# Designing a nanobody against a Uma2 family endonuclease

The target is a Uma2 family endonuclease from Thermosulfurimonas.

Target sequence: MALSRTEILSPAVSRRRYTYRDLLEGRLPSGLYEIVGGEVVRMAPAGFVHGDWEGEVYYRLKQLLGHKGWLAVGEVGLVISKEPLTLRAADIVFLSRERCPERPRGYLEIPPDLVVEIERPGAGDIHAKLRDYFSFGVSRVLVINPEEKTLALYTSEGRVSFHSTEEEVEVLPGVRLSLKDLP

Starting nanobody, numbered sequentially along the chain: EVQLQASGGGLVQAGGSLRLSCAASGSGFSVLNMAWYRQSPGKERELVAKSATNFAYYADSVKGRFTISNDAAKNTVDLQMNSLKPEDTAVYYCNALVSISTSRGEYFESVWGQGTQVTVSS

A model of the two together, with the target as the first chain:
């Protein structure tokens, strides 16, 4: 097992391109990262607000969707592309039993029905992730901004709708999420 | 500006095969996924198949008979239709979700082709 301190050595040392074979054989680096086109992109730990909102959103979605499929939280790995390797870390994913009849175990190679992203202060443009998720086959992406208390729902049909946290949002057909009363 | 051009329709006897093709053209865009829809007279448009990087979706009515495939380098999507039935008769539309980059930012857009007629005689 690689040490969690690998990222301390320097981003410049991590110019290696990682492959899908590396993923299968457990040769990926340790720590918080994504892989984009074979290159490691390091990620900082989340702040308290991000974790708080992520946990609350997960809890509410679990109540709505837990019986309809598989819900996971905490930088869930998605294998967007195998060659070149692109591995994204999604905050929350829901994968229906229709797409995946059995509980998955590792990084997902089948696209979730729903991905939720909780934005972080100073984060860049979310569109690179959105491109990857939709090219992967994700049906909907919910982007939540805790600072602005807003939600943006993106669909695979090219629609986007904007909401405040005071509104109910139909995140999947027949599934309405409310984030009312979050701090 | 992005345009989709669909082709390959026609008249075929039941049990036969057709291959539809669709190409996205233009500049300033990236194709994220492509799909085929169809619409019979008096009915709503329905998704037939959708192709993404590692995933393909098929409507139950065509599963096992139709195969969707794409060529990302050429921005094309094909639909191989085998064991055709009279109920497959419809206008078939290709669709693409595209990402458009401008100096003001990036947005996504759903683009539709003109449609191509498929008629399956009994």
């Amino acid at each position: 097992m690689a040490l969690s301190r690998t990222e301390i050595l320097s981003p410049a040392v991590s110019r290696r391109r990682y492959t899908y074979r590396d993923l299968l054989e457990g040769r990926l680096p340790s720590g918080l990262y994504e892989i984009v086109g074979g290159e490691v992109v390091r990620m900082a730990p989340a702040g308290f607000v991000h974790g708080d909102w992520e946990g609350e959103v997960y809890y509410r979605l679990k109540q709505l969707l837990g019986h309809k499929g598989w819900l996971a939280v905490g930088e869930v790995g998605l294998v967007i592309s195998k060659e070149p390797l692109t591995l994204r870390a999604a905050d929350i994913v829901f994968l229906s039993r229709e797409r995946c009849p059995e509980r998955p175990r590792g990084y997902l190679e089948i696209p979730p029905d729903l991905v939720v992203e909780i934005e972080r202060p100073g984060a860049g443009d979310i569109h690179a992730k959105l491109r990857d998720y939709f090219s992967f086959g994700v049906s909907r992406v919910l982007v939540i901004n805790p600072e602005e208390k807003t939600l943006a729902l993106y669909t695979s049909e090219g629609r986007v709708s904007f909401h405040s946290t005071e509104e109910e949002v139909e995140v999947l057909p027949g599934v309405r999420l409310s984030l009312k009363d979050l701090p | 500006e992005v345009q989709l051009q669909a082709s390959g329709g026609g008249l075929v006897q039941a049990g036969g095969s057709l291959r539809l093709s669709c190409a996205a053209s233009g500049s300033g865009f990236s194709v994220l996924n492509m799909a085929w829809y169809r619409q019979s007279p008096g009915k709503e448009r329905e998704l037939v198949a959708k192709s993404a990087t590692n995933f393909a979706y098929y409507a139950d009515s065509v599963k096992g008979r139709f195969t969707i495939s794409n060529d990302a380098a050429k921005n094309t999507v094909d639909l191989q239709m085998n064991s055709l039935k009279p109920e497959d008769t419809a206008v078939y539309y290709c669709n693409a979700l595209v990402s458009i980059s401008t100096s003001r930012g990036e947005y996504f857009e759903s683009v539709w082709g003109q449609g191509t007629q498929v008629t399956v005689s009994s």

Every binding outcome here comes from scoring the interface of a predicted structure, so neither structures nor outcomes are measured.

## CDR1 and CDR3 along the target's helix

What does S99Y do in the nanobody's CDR3?

Result: Computed binding stays about level. Serine already rests against target R131, and tyrosine adds a hydrogen bond to it. However, binder E106 loses its salt bridge to R131 and its packing against target H127 and R131, so gain and loss may cancel. The starting sequence remains the working design.

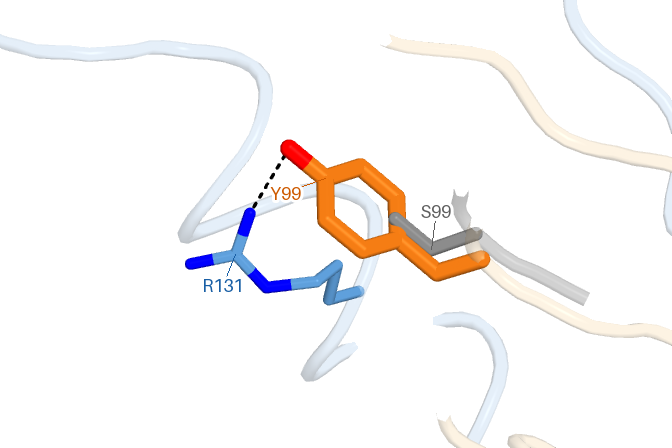
S99Y beside target R131, with the old side chain in gray, the new one in orange and the target in blue. These views use one predicted model apiece and draw its polar contacts as dashes; the text follows the consensus of the predictions, so the two can differ.

How does L32N fare in CDR1?

Result: The variant scores far below the working design. Leucine lies against target R131 and F134, while the asparagine variant cannot be placed reliably. A polar amide is probably a poor partner for an aromatic ring and the hydrocarbon stem of arginine.

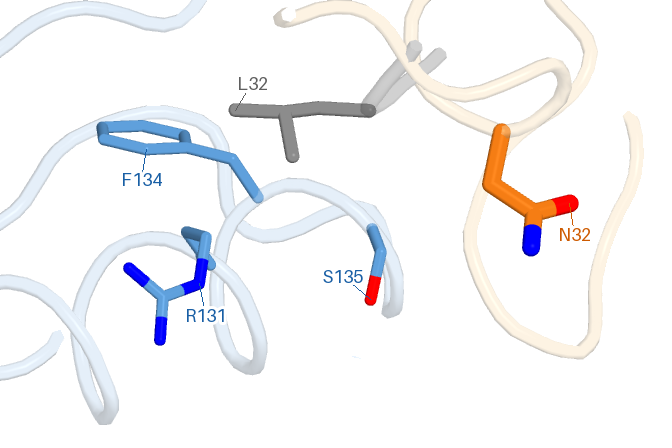
L32N, overlaid on the working design's pose, with target R131, F134 and S135.

What happens with E106L in CDR3?

Result: This mutation is expected to hurt. Leucine still touches target H127 and R131, but gives up glutamate's salt bridge to R131 and a backbone hydrogen bond with H127. Those interactions seem to outweigh any repulsion between glutamate and nearby target D125.

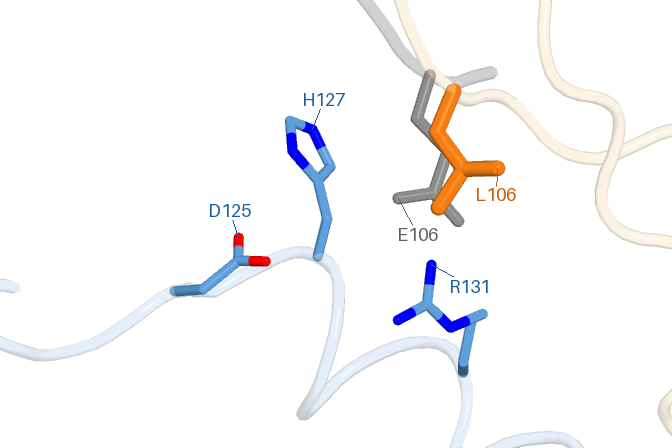
E106L among target D125, H127 and R131.

## Contacts with the target's loops

How does the CDR3 mutation S110I compare?

Result: It underperforms in silico. Serine only grazes target E157, whereas isoleucine presses against it. Covering a charged group with hydrocarbon may cost more than the added contact returns.

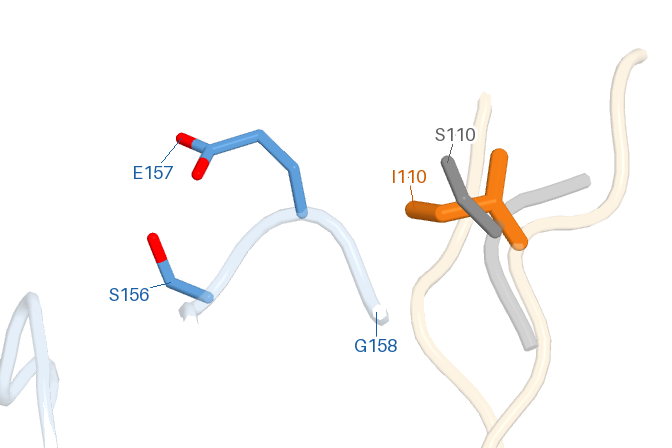
S110I next to target S156, E157 and G158.

And F55I, in CDR2?

Result: Computed binding goes down. Phenylalanine spans the target's R99, I110 and P111, but isoleucine reaches only the last two. Both are hydrophobic, so the ring's reach or flat face is the likely difference.

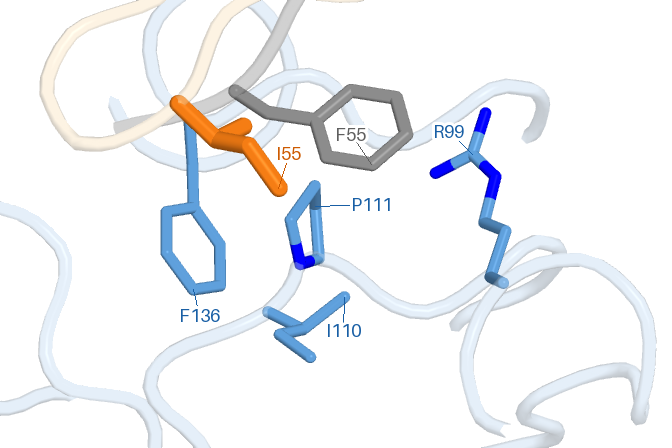
F55I with target R99, I110, P111 and F136.

## CDR1 and CDR2 around target S135

What comes of L32I in CDR1?

Result: The variant is superior by the score and becomes the working design. Isoleucine keeps leucine's contacts with target R131 and F134 and adds S135. Binder T53 also settles against S135, and trades a hydrogen bond to that residue's backbone for one to the backbone of target I80. Moving the side chain's branch point apparently improves the fit while preserving its hydrophobic character.

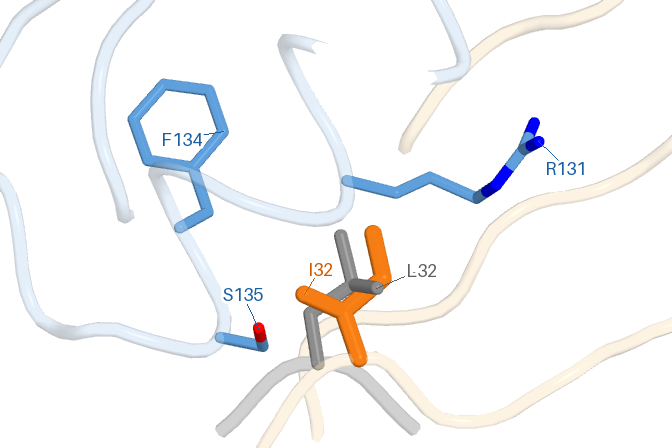
L32I beside target R131, F134 and S135.

What is the effect of N54A in CDR2?

Result: It scores below the working design. Asparagine hydrogen bonds to the backbone of target V79 and I80 and leans on K82. Alanine instead touches target F136, and binder T53 regains its earlier bond to S135. Neither appears to make up for losing hold of the target's strand.

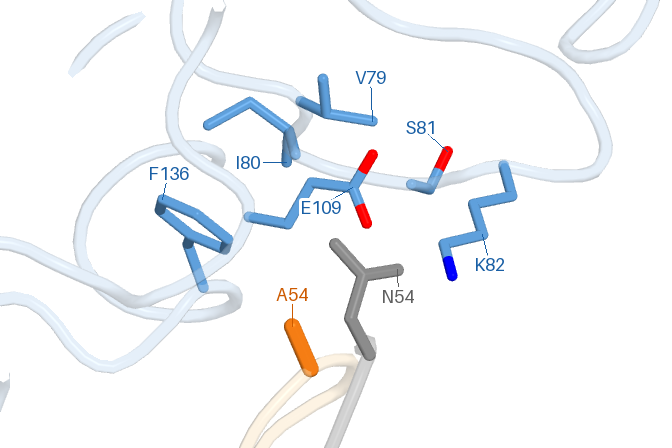
N54A with target V79, I80, S81, K82, E109 and F136.

What about N54H?

Result: Histidine is also inferior by the score. It keeps the bonds to target V79 and I80 and contacts S81, K82, E109 and F136, while binder Y57 meets target P111. This larger footprint does not explain the drop, and N54 stays.

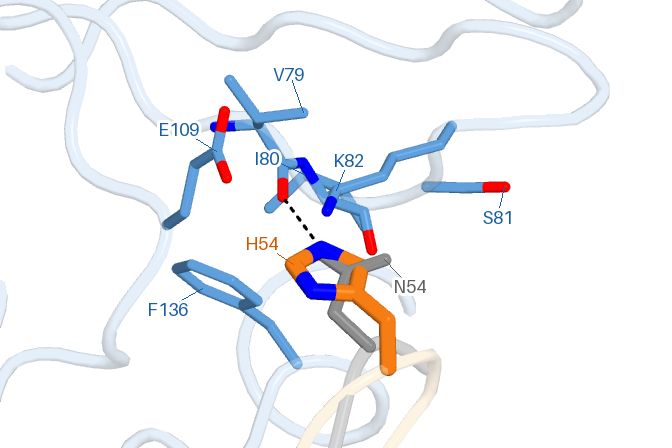
N54H with target V79, I80, S81, K82, E109 and F136.

How does CDR2 respond to A52R?

Result: Computed binding falls sharply. Alanine makes only glancing contact with target S135, F136 and G137, and with arginine no dependable binding arrangement emerges. This uncharged patch may offer nothing to compensate for burying a positive charge.

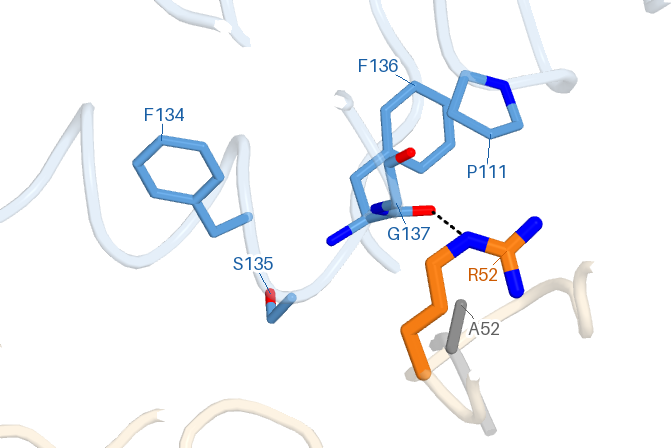
A52R near target P111, F134, S135, F136 and G137.

What does T53S do, one position along?

Result: The mutation is expected to hurt. Serine preserves threonine's hydrogen bonds with the backbone of target I80 and S135, but loses the packing against S135. That suggests threonine's methyl group contributes alongside its hydroxyl.

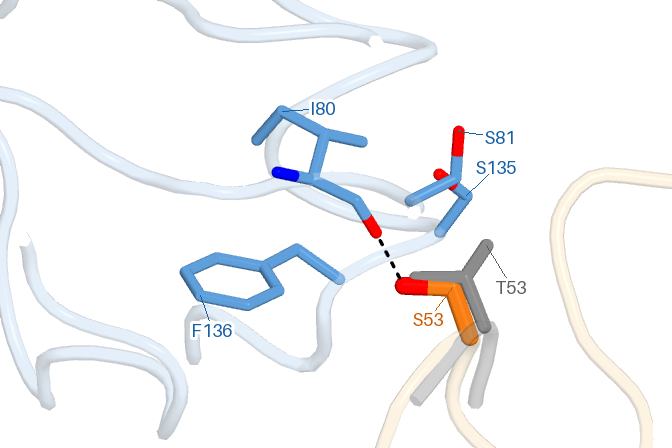
T53S beside target I80, S81, S135 and F136.

## The helix face and the loop at target E157

How does L97K fare in CDR3?

Result: It underperforms by a wide margin in silico. Leucine sits against target F134 and S156, and the lysine variant has no convincing docked position. A charge probably suits this partly aromatic surface much less than a hydrophobic side chain does.

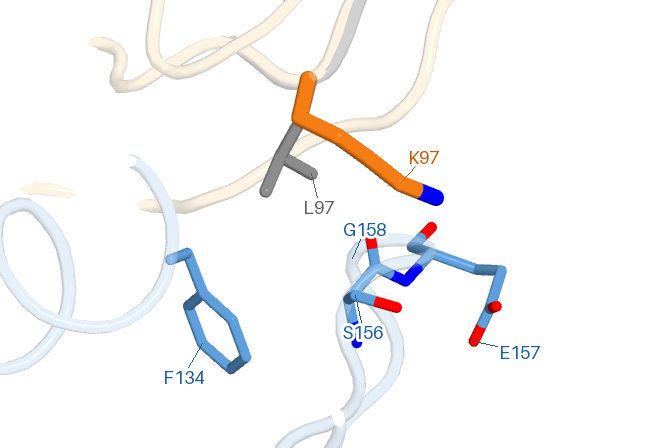
L97K, overlaid on the working design's pose, with target F134, S156, E157 and G158.

What follows from S110K in the same loop?

Result: The variant scores far below the working design. Serine's light touch on target E157 might suggest room for a salt bridge, yet with lysine the whole complex becomes uncertain. Taken with S110I, this hints that the position prefers a small side chain.

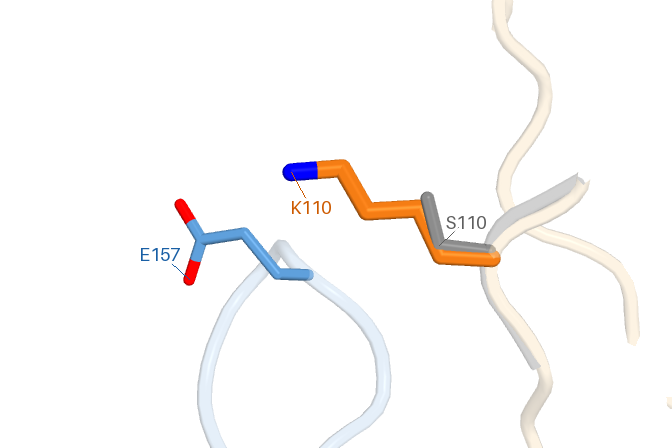
S110K, overlaid on the working design's pose, with target E157.

How does S99T compare, also in CDR3?

Result: Computed binding drops steeply. Threonine lies against target R131 just as serine does, so the contacts offer no explanation. Since the larger tyrosine is tolerated in the starting design, branching next to the backbone may matter more than size.

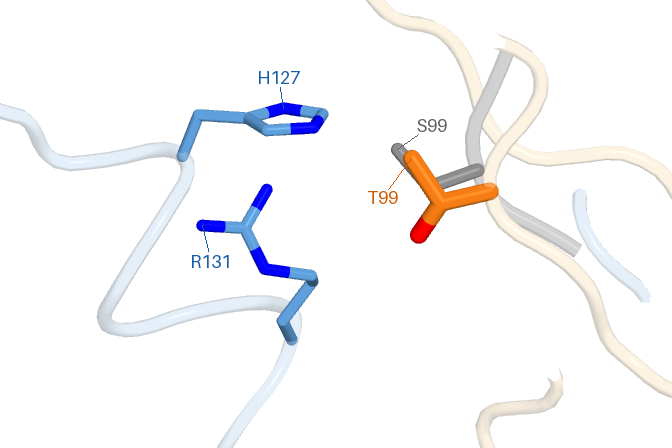
S99T beside target H127 and R131.

What happens with I32W in CDR1?

Result: Tryptophan is expected to hurt a great deal. Isoleucine fits against target R131, F134 and S135, whereas this variant yields no trustworthy placement. The double ring is probably too bulky for a site that suits medium aliphatic residues.

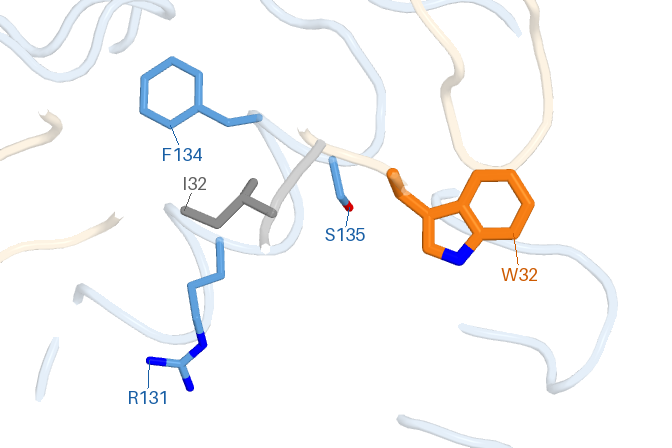
I32W, overlaid on the working design's pose, with target R131, F134 and S135.

## CDR2 beside target F136

What does A52T do in CDR2?

Result: It outperforms the working design in silico and is carried forward. Alanine's faint contact becomes real packing between threonine and target F136, although binder I32 slips away from target R131. The larger, uncharged side chain seems to fill space that alanine leaves open.

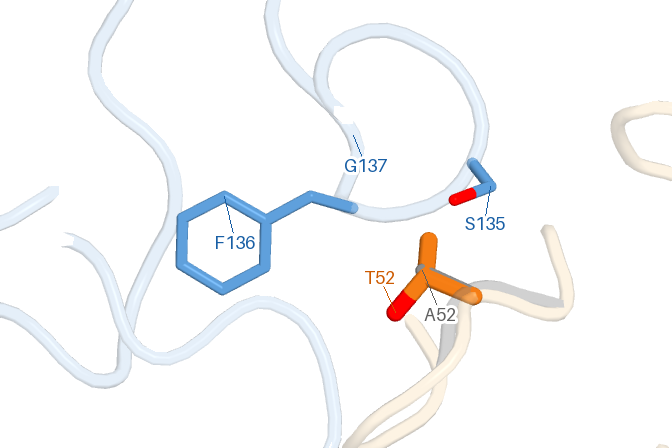
A52T beside target S135, F136 and G137.

And T52Y at the same position?

Result: Computed binding goes up, and tyrosine enters the working design. It keeps the contact with target F136 and extends to G137, where the absence of a side chain may let a ring lie close. Binder I32 and S99 both pick up packing against target R131, while binder S110 loses its packing against target E157.

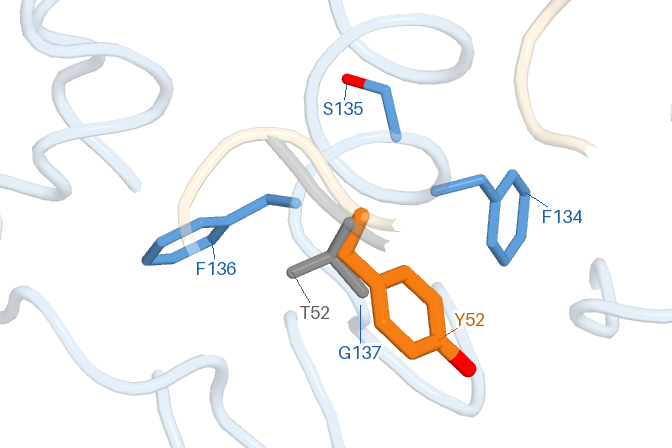
T52Y beside target F134, S135, F136 and G137.

What comes of Y52K?

Result: The variant is far inferior by the score, so tyrosine stays. Where the ring covers target F136 and G137, lysine leaves the nanobody without a credible predicted position. Arginine behaves similarly and the bulky tyrosine is favored, which points to charge more than size.

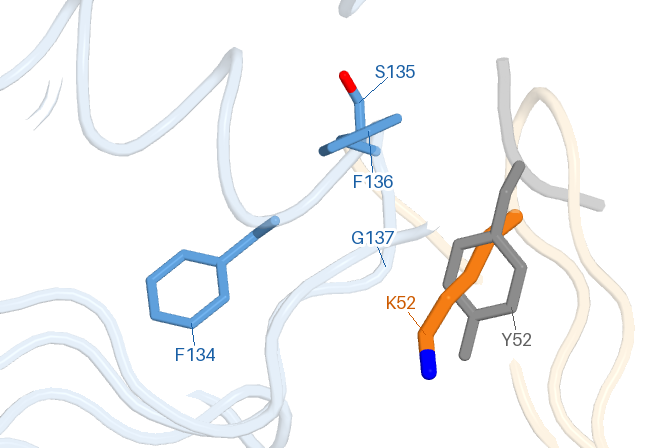
Y52K beside target F134, S135, F136 and G137.

## The whole interface

The best design carries L32I+A52Y, with the tyrosine reached by way of threonine. It scores far above the starting nanobody, and its interface is predicted with confidence.

Final sequence: EVQLQASGGGLVQAGGSLRLSCAASGSGFSVINMAWYRQSPGKERELVAKSYTNFAYYADSVKGRFTISNDAAKNTVDLQMNSLKPEDTAVYYCNALVSISTSRGEYFESVWGQGTQVTVSS

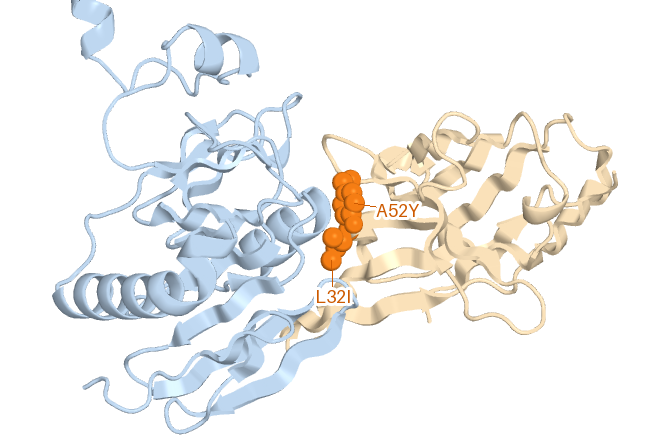
The final complex, with the target in pale blue, the nanobody in pale orange and the side chains that differ from the start as orange spheres.

Along the target's helix, the predictions favor hydrophobic side chains of the right shape. Binder I32 covers target R131, F134 and S135, and binder L97 also meets F134. Glutamate is preferred over leucine at binder position 106, where it forms a salt bridge with target R131, and serine suffices at 99. Two binder residues are never varied, so their importance is inferred from contacts alone: F108 lies across target H127, L130, R131, F134 and Y154, and N33 hydrogen bonds to the backbone of F134.

In CDR2, the predictions favor aromatic rings flanking two compact polar residues. Binder Y52 covers target F136 and G137, and binder F55 rests on target P111. Between them, T53 and N54 supply hydrogen bonds to the target's backbone at V79, I80 and S135.

The mutations predicted to cost most are a positive charge at binder position 52, 97 or 110, asparagine or tryptophan at 32, and threonine at 99. Added contact alone is a poor guide, as N54H and S110I show. The computed gains come from uncharged side chains that fit against the end of the helix, from target S135 to G137.